Target, steroid Delta-isomerase from Comamonas testosteroni: MNTPEHMTAVVQRYVAALNAGDLDGIVALFADDATVEDPVGSEPRSGTAAIREFYANSLKLPLAVELTQEVRAVANEAAFAFTVSFEYQGRKTVVAPIDHFRFNGAGKVVSMRALFGEKNIHAGA

Starting nanobody, numbered sequentially along the chain: QLQLVESGGGLVQAGGSMRLSCAASRNILFYPVGWHRQAPGKQRELVAKIKLLITDYADSVKGRFTISRDNTKNTVYLQMNSLKVEDTAVYYCAALDVSGRREYWGQGTQVTVSS

This is the structural model for those sequences.
Amino acid sequence: MNTPEHMTAVVQRYVAALNAGDLDGIVALFADDATVEDPVGSEPRSGTAAIREFYANSLKLPLAVELTQEVRAVANEAAFAFTVSFEYQGRKTVVAPIDHFRFNGAGKVVSMRALFGEKNIHAGA
Amino acid sequence: QLQLVESGGGLVQAGGSMRLSCAASRNILFYPVGWHRQAPGKQRELVAKIKLLITDYADSVKGRFTISRDNTKNTVYLQMNSLKVEDTAVYYCAALDVSGRREYWGQGTQVTVSS
């Protein structure tokens, strides 16, 4: 059963795994038939292999990930605002998405959608 | 509104080298950026692309062309070595927005390889 506590804990594990570069820990949160749409509007990635590849690419640079508000978790869904920071060639970039998780009956993430656009990407300084 | 400006084209002898530059009006690290080319009477083709740290190349240029970036200058480069007459084309820099839906194109720069 997807209690708000369970869903919040999954979000917290997702954030921790990103900070740690823990690819296996990220992939373990998803159902075998899950989809990742990141950002919303792009081609969704479907299934464990595609999701693993997506996050492996994301982790090529060390990430600093921080929740910026309380997690909203209700019914079988969670939404969370956060920042992702990284540095490349001496320039820092901060992305401030809102992500949405939908959970299946086994408590796994079955859908992830990342809402952000160009106005949510801050480079420099 | 993202603007892309190519430079560095011109005339070069076969076997020579040339570097093209694509200067962006703002940071494009998160945007997929590609170099395309169009020879007279031919369709435009992707030559090389870069997104973050991931690069990819058309088979016809692997080992000869290198795409790279200087993130401090918002600039993507195409280093072309061992140039052949068949590399003669107008070269275009293109970028996609983060969702992959909107395209931005430069004006193009002519590369002519003489035998």

Every structure and outcome here is a computed prediction, and none comes from measurement.

## Candidate 1

The Leu29→Met + Tyr31→Arg + Ser99→Leu change is predicted to hurt binding badly. In the starting binder, CDR1 Leu29 rests against target Phe86 and Tyr88, Tyr31 hydrogen-bonds to target Glu118, and CDR3 Ser99 grazes the target's Pro39–Ser42 loop. The mutant cannot be placed reliably, and no single mutation can be blamed.

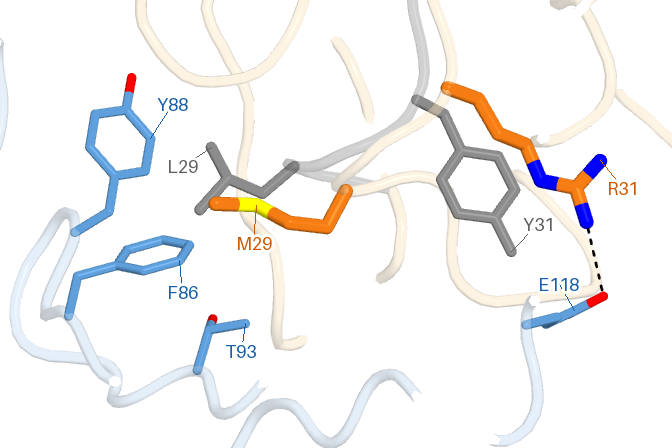
Leu29→Met + Tyr31→Arg, with old side chains gray, new ones orange, and target Phe86, Tyr88, Thr93 and Glu118 blue. The close-ups each come from a single predicted structure, whose polar contacts are dashed; the discussion ignores those that don't recur across predictions.

## Candidate 2

Assessed by prediction, Val98→Phe performs like the starting design, which stays. In CDR3, valine touches target Gly117, while the ring also reaches Pro39, Phe116 and Ile121. Binder Asn27 and Tyr31 lose packing, however, which may cancel the gain.

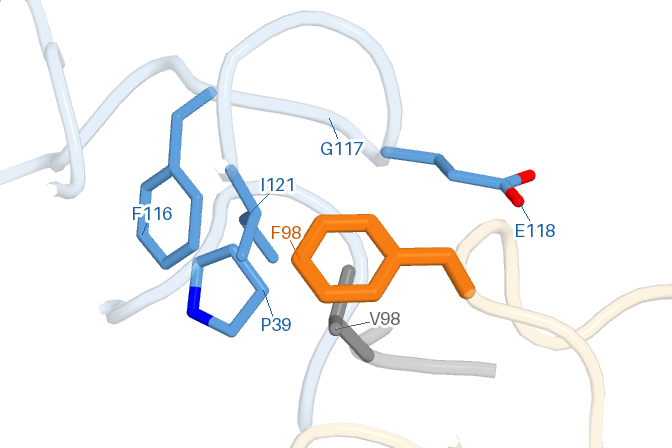
Val98→Phe with target Pro39, Phe116, Gly117, Glu118 and Ile121.

## Candidate 3

After Leu52→Gln, predicted affinity is about the same, and the mutation is dropped. The CDR2 leucine only brushes target Phe86, and glutamine finds no lasting partner. Binder Ser99 gains contacts with target Gly41 and Ser42, while the framework loses some packing against target Tyr88 and Gln89.

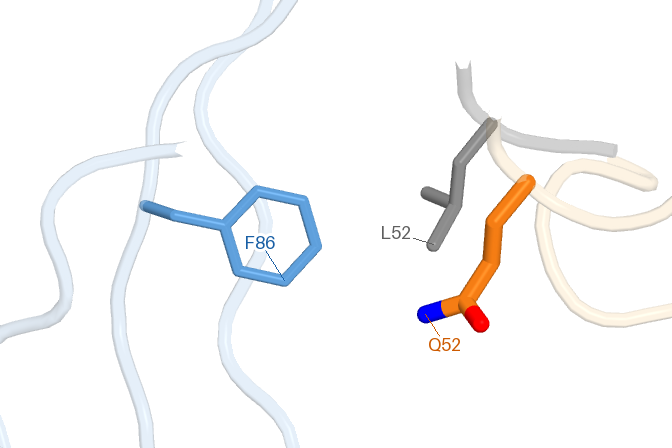
Leu52→Gln with target Phe86.

## Candidate 4

The thing to know about Arg26→Lys + Asn27→Trp + Tyr104→Lys is that it greatly weakens the modelled interaction. Beforehand, binder Arg26 forms a salt bridge with target Glu118, Asn27 lies against target Ala123, and Tyr104 skims Glu118. No dependable pose remains to show which mutation does the damage.

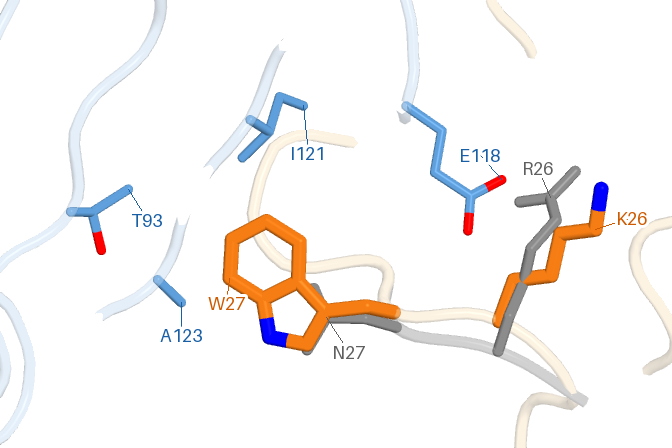
Arg26→Lys + Asn27→Trp, the old binder overlaid on the new pose, with target Thr93, Glu118, Ile121 and Ala123.

## Candidate 5

With Asn27→Lys, the binder is expected to bind far less avidly. The CDR1 asparagine sits against target Ala123, whereas the lysine variant has no trustworthy placement. A long, positively charged side chain seems to suit this spot poorly.

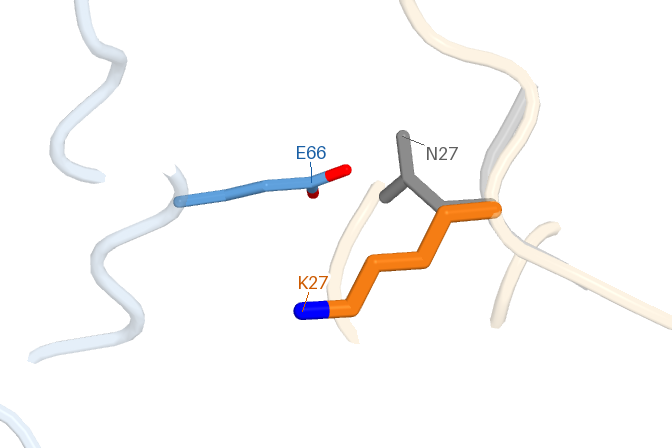
Asn27→Lys, the old binder overlaid on the new pose, with target Glu66.

## Candidate 6

The Tyr31→Asp change severely hurts predicted binding. Tyrosine both lies against target Glu118 and hydrogen-bonds to it, and with aspartate the pose becomes uncertain. Losing the ring and bringing a negative charge toward a glutamate are both plausible causes.

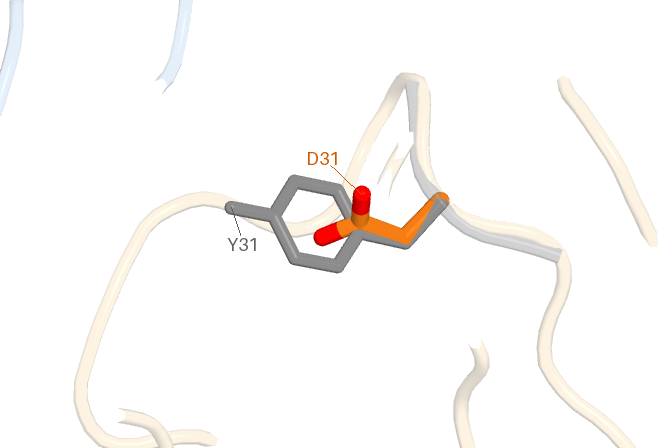
Tyr31→Asp, the old binder overlaid on the new pose, with no target residue near enough to draw.

## Candidate 7

Assessed by prediction, Arg26→Leu + Asn27→Tyr + Tyr104→Phe falls far short of the starting design, still the best design so far. Leucine cannot keep the salt bridge to target Glu118, and tyrosine at 27 may crowd target Ala123. Without a reliable pose or separate tests, both explanations remain guesses.

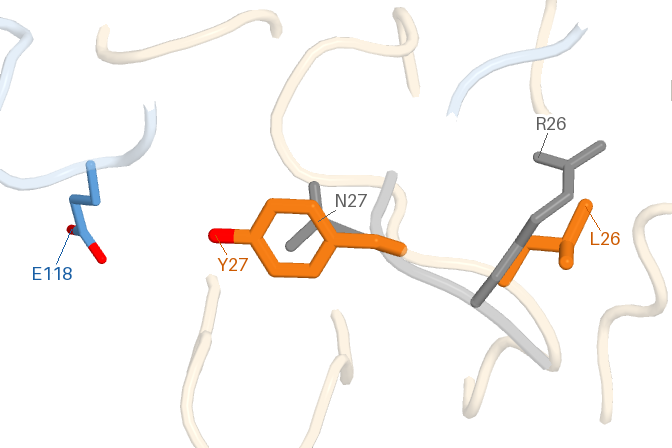
Arg26→Leu + Asn27→Tyr, the old binder overlaid on the new pose, with target Glu118.

## Candidate 8

After Asn27→Asp, computed affinity is essentially unchanged, so asparagine stays. Aspartate keeps the contact with target Ala123 and adds a salt bridge to target Arg91, perhaps offset by the cost of shedding water. That nearby arginine suggests charge repulsion as a reason lysine fares so poorly here.

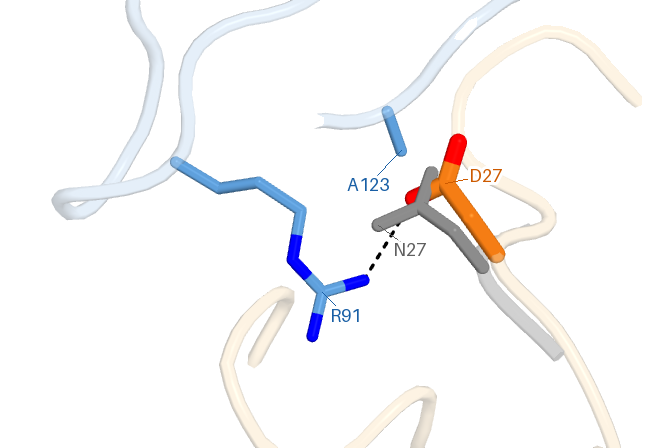
Asn27→Asp with target Arg91 and Ala123.

## Candidate 9

The thing to know about Ser99→Thr is that it slightly strengthens the predicted interaction, and it is carried forward. Both residues merely graze the target's Pro39–Ser42 loop, so local contacts do not explain the gain. Elsewhere, binder Ile54 picks up target Lys60, and binder Lys51 approaches the like-charged target Arg45.

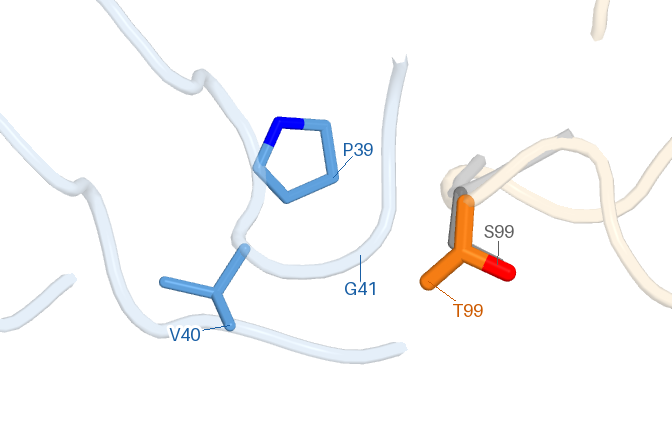
Ser99→Thr with target Pro39, Val40 and Gly41.

## Candidate 10

With Ile54→Asp + Val98→Phe + Arg102→Lys, predictions suggest the binder may well bind just as before, and the set is not kept. CDR2 position 54 trades packing against target Asn57 and Lys60 for a salt bridge to Lys60. Binder Phe98 adds contacts with target Phe116 and Glu118, while position 102 has no steady partner either way. Gains and losses could be cancelling.

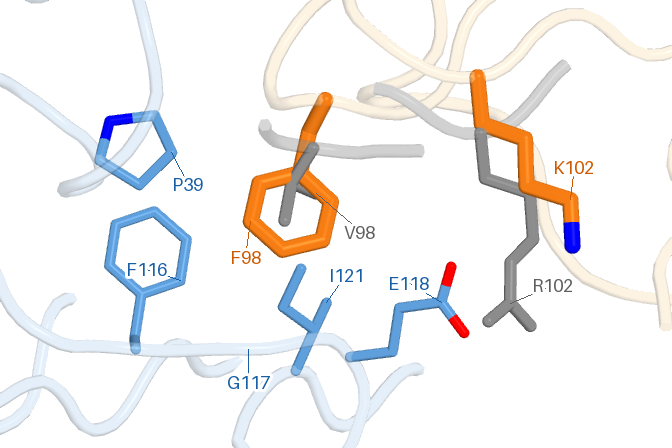
Val98→Phe + Arg102→Lys with target Pro39, Phe116, Gly117, Glu118 and Ile121.

## Candidate 11

The Ile54→Ser change hurts predicted binding. Isoleucine leans on target Asn57 and Lys60, whereas the small, polar serine scarcely reaches Asn57. Binder Arg69 also loses its backbone hydrogen bond to target Gln89. Nonpolar bulk against this target helix appears to matter.

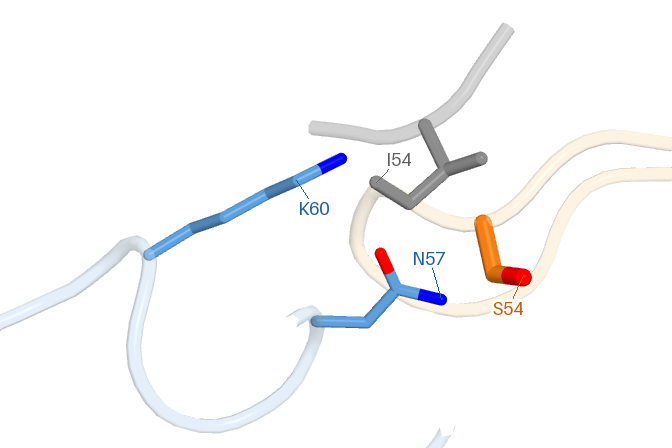
Ile54→Ser with target Asn57 and Lys60.

## Candidate 12

Assessed by prediction, Phe30→Leu outperforms the best design so far and is adopted. The CDR1 phenylalanine contacts target Phe86, Val95 and Ile121, and leucine keeps only Phe86 and Ile121. The contacts alone do not explain the improvement, though a smaller, more flexible side chain may settle more easily into this hydrophobic patch.

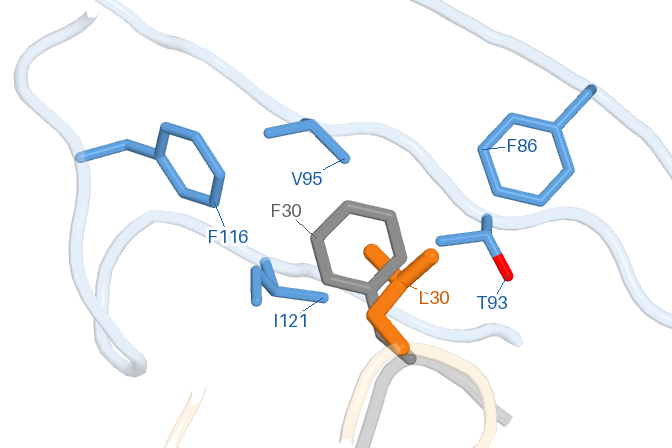
Phe30→Leu with target Phe86, Thr93, Val95, Phe116 and Ile121.

## Candidate 13

After Arg102→Lys, modelled affinity is about the same, and arginine stays. Neither CDR3 residue holds a steady contact with the target, and the charge is conserved, which probably accounts for the indifference.

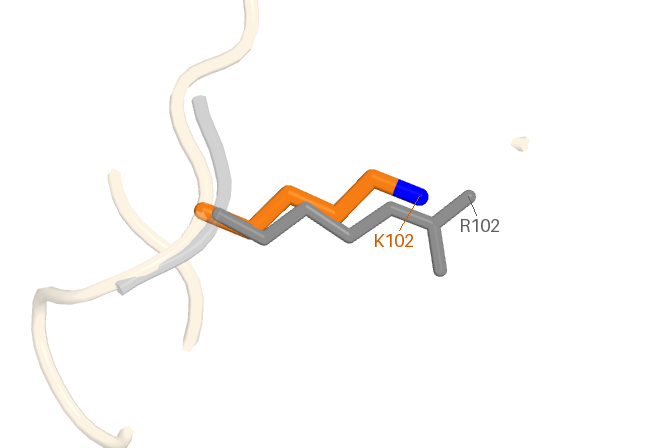
Arg102→Lys, with no target residue near enough to draw.

## Candidate 14

The thing to know about Pro32→Thr + Lys51→Arg + Val98→Ile is that it strengthens the computed interaction, and all three mutations are carried forward. Binder position 98 extends its reach from target Pro39 and Phe116 to Gly117 and Ile121. Binder Lys51 sits near target Arg45, a like-charge approach that Arg51 avoids. Position 32 makes no lasting target contact, though replacing proline could relax CDR1. This candidate cannot apportion the credit.

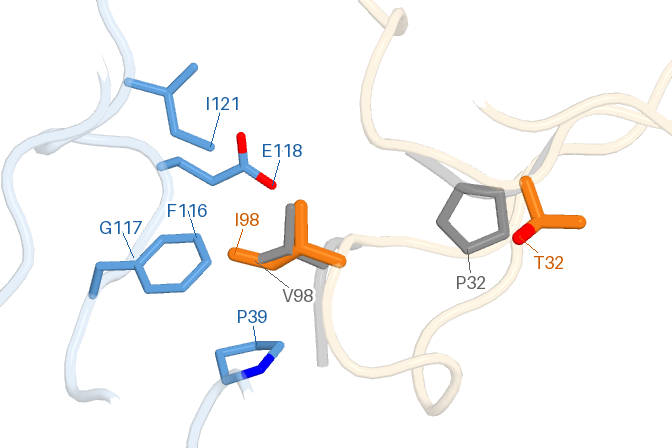
Pro32→Thr + Val98→Ile with target Pro39, Phe116, Gly117, Glu118 and Ile121.

## Candidate 15

With Leu53→Tyr, the binder is expected to bind less avidly. Tyrosine retains the CDR2 leucine's packing against target Lys60, Leu61 and Tyr88 and adds hydrogen bonds to the backbone of the first two. Binder Arg101, meanwhile, loses packing against target Gly41. The new bonds may not repay the cost of fitting a larger ring and burying its hydroxyl.

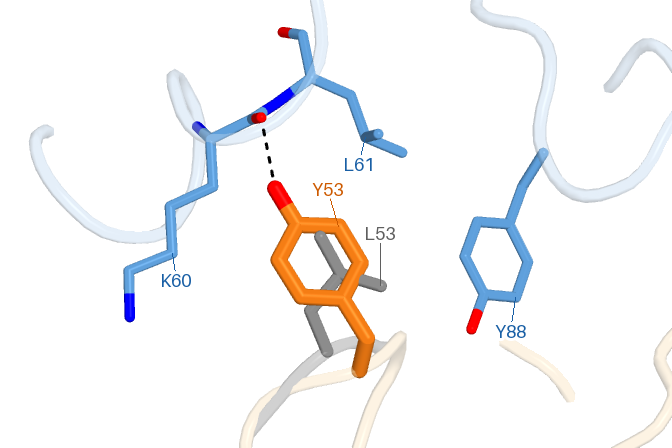
Leu53→Tyr with target Lys60, Leu61 and Tyr88.

## Candidate 16

The Asn27→Ile change is neutral for predicted binding and is not retained. Isoleucine meets target Ala123 as asparagine does, suggesting that this position needs modest size more than a polar group.

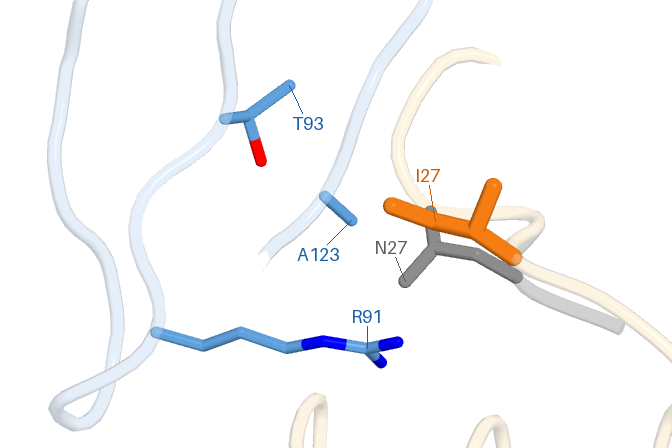
Asn27→Ile with target Arg91, Thr93 and Ala123.

## Candidate 17

Assessed by prediction, Ile98→Val performs like the best design so far, which keeps isoleucine. Valine holds on to target Pro39 but gives up Phe116, Gly117 and Ile121. Since that costs so little, the gain in candidate 14 probably owes more to Pro32→Thr, Lys51→Arg or both.

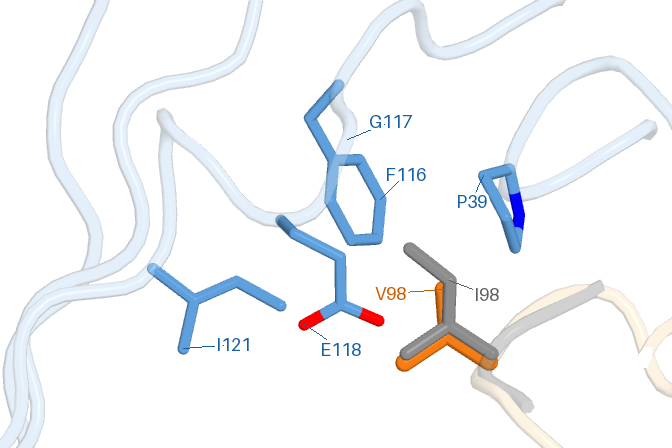
Ile98→Val with target Pro39, Phe116, Gly117, Glu118 and Ile121.

## Candidate 18

After Thr99→Gln, predicted affinity is much the same, so threonine stays. Where threonine only skims the target loop, glutamine hydrogen-bonds to the Val40 backbone and rests on Gly41. Binder Asn27, Ile54 and Arg101 each lose packing, possibly offsetting this.

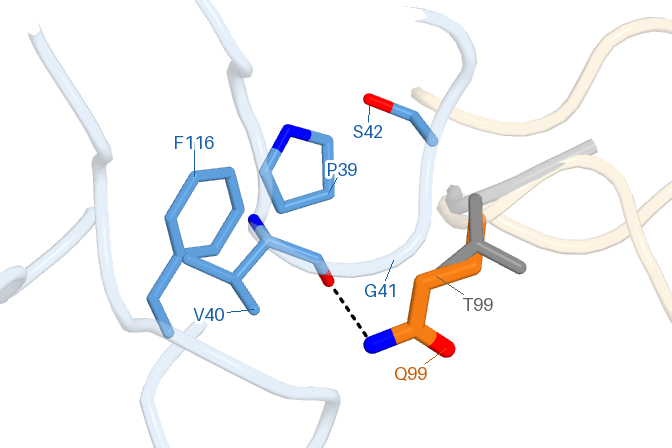
Thr99→Gln with target Pro39, Val40, Gly41, Ser42 and Phe116.

## Candidate 19

The thing to know about Ile54→Asp is that it weakens the predicted interaction. Aspartate hydrogen-bonds to target Asn57 and forms a salt bridge with Lys60, but surrenders isoleucine's packing against both. As with serine, polarity seems a poor substitute for nonpolar bulk. In candidate 10, the accompanying mutations or the different background may mask this cost.

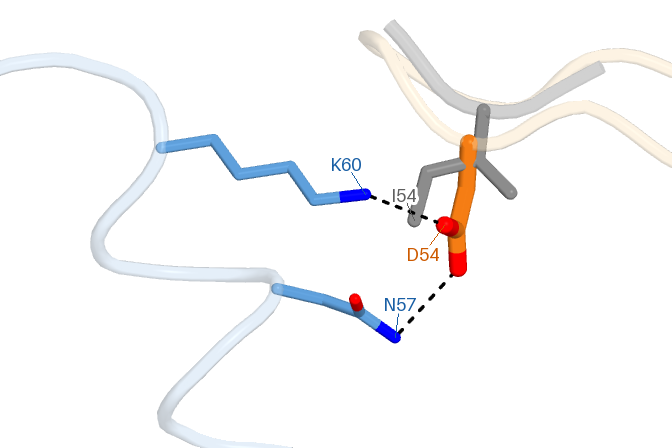
Ile54→Asp with target Asn57 and Lys60.

## Final design

The best design overall is candidate 14, which carries Phe30→Leu + Pro32→Thr + Lys51→Arg + Val98→Ile + Ser99→Thr. It is predicted to bind far better than the starting nanobody, with a confidently modelled interface.

Final sequence: QLQLVESGGGLVQAGGSMRLSCAASRNILLYTVGWHRQAPGKQRELVAKIRLLITDYADSVKGRFTISRDNTKNTVYLQMNSLKVEDTAVYYCAALDITGRREYWGQGTQVTVSS

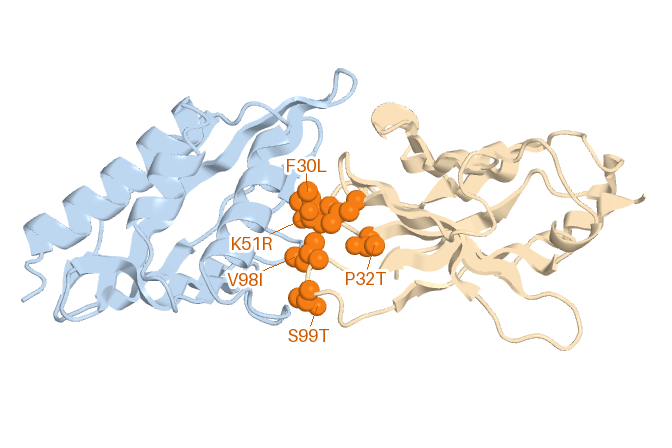
The final complex, with the target pale blue, the binder pale orange and the side chains that differ from the start as orange spheres.

## What this target wants

The predictions favor hydrophobic side chains flanked by polar anchors. In CDR1, Leu29 covers target Phe86 and Tyr88, and Leu30, preferred over phenylalanine, meets target Ile121. Binder Arg26 and Tyr31 hold target Glu118. Every candidate altering either fares far worse, although only Tyr31 is tested alone. In CDR2, aliphatic Leu53 and Ile54 suit the surface around target Asn57, Lys60 and Leu61. Framework Arg69, Asn71 and Asn74, never varied, supply hydrogen bonds along target Tyr88, Gln89 and Arg91.

The predictions also favor Thr32 and Arg51, introduced together, and slightly favor threonine over serine at 99. Binder position 98 accepts valine, isoleucine or phenylalanine, and position 27 accepts asparagine, aspartate or isoleucine. They argue against lysine at 27, aspartate at 31, tyrosine at 53, and serine or aspartate at 54. An added hydrogen bond or salt bridge does not by itself improve predicted binding, least of all when it replaces nonpolar packing.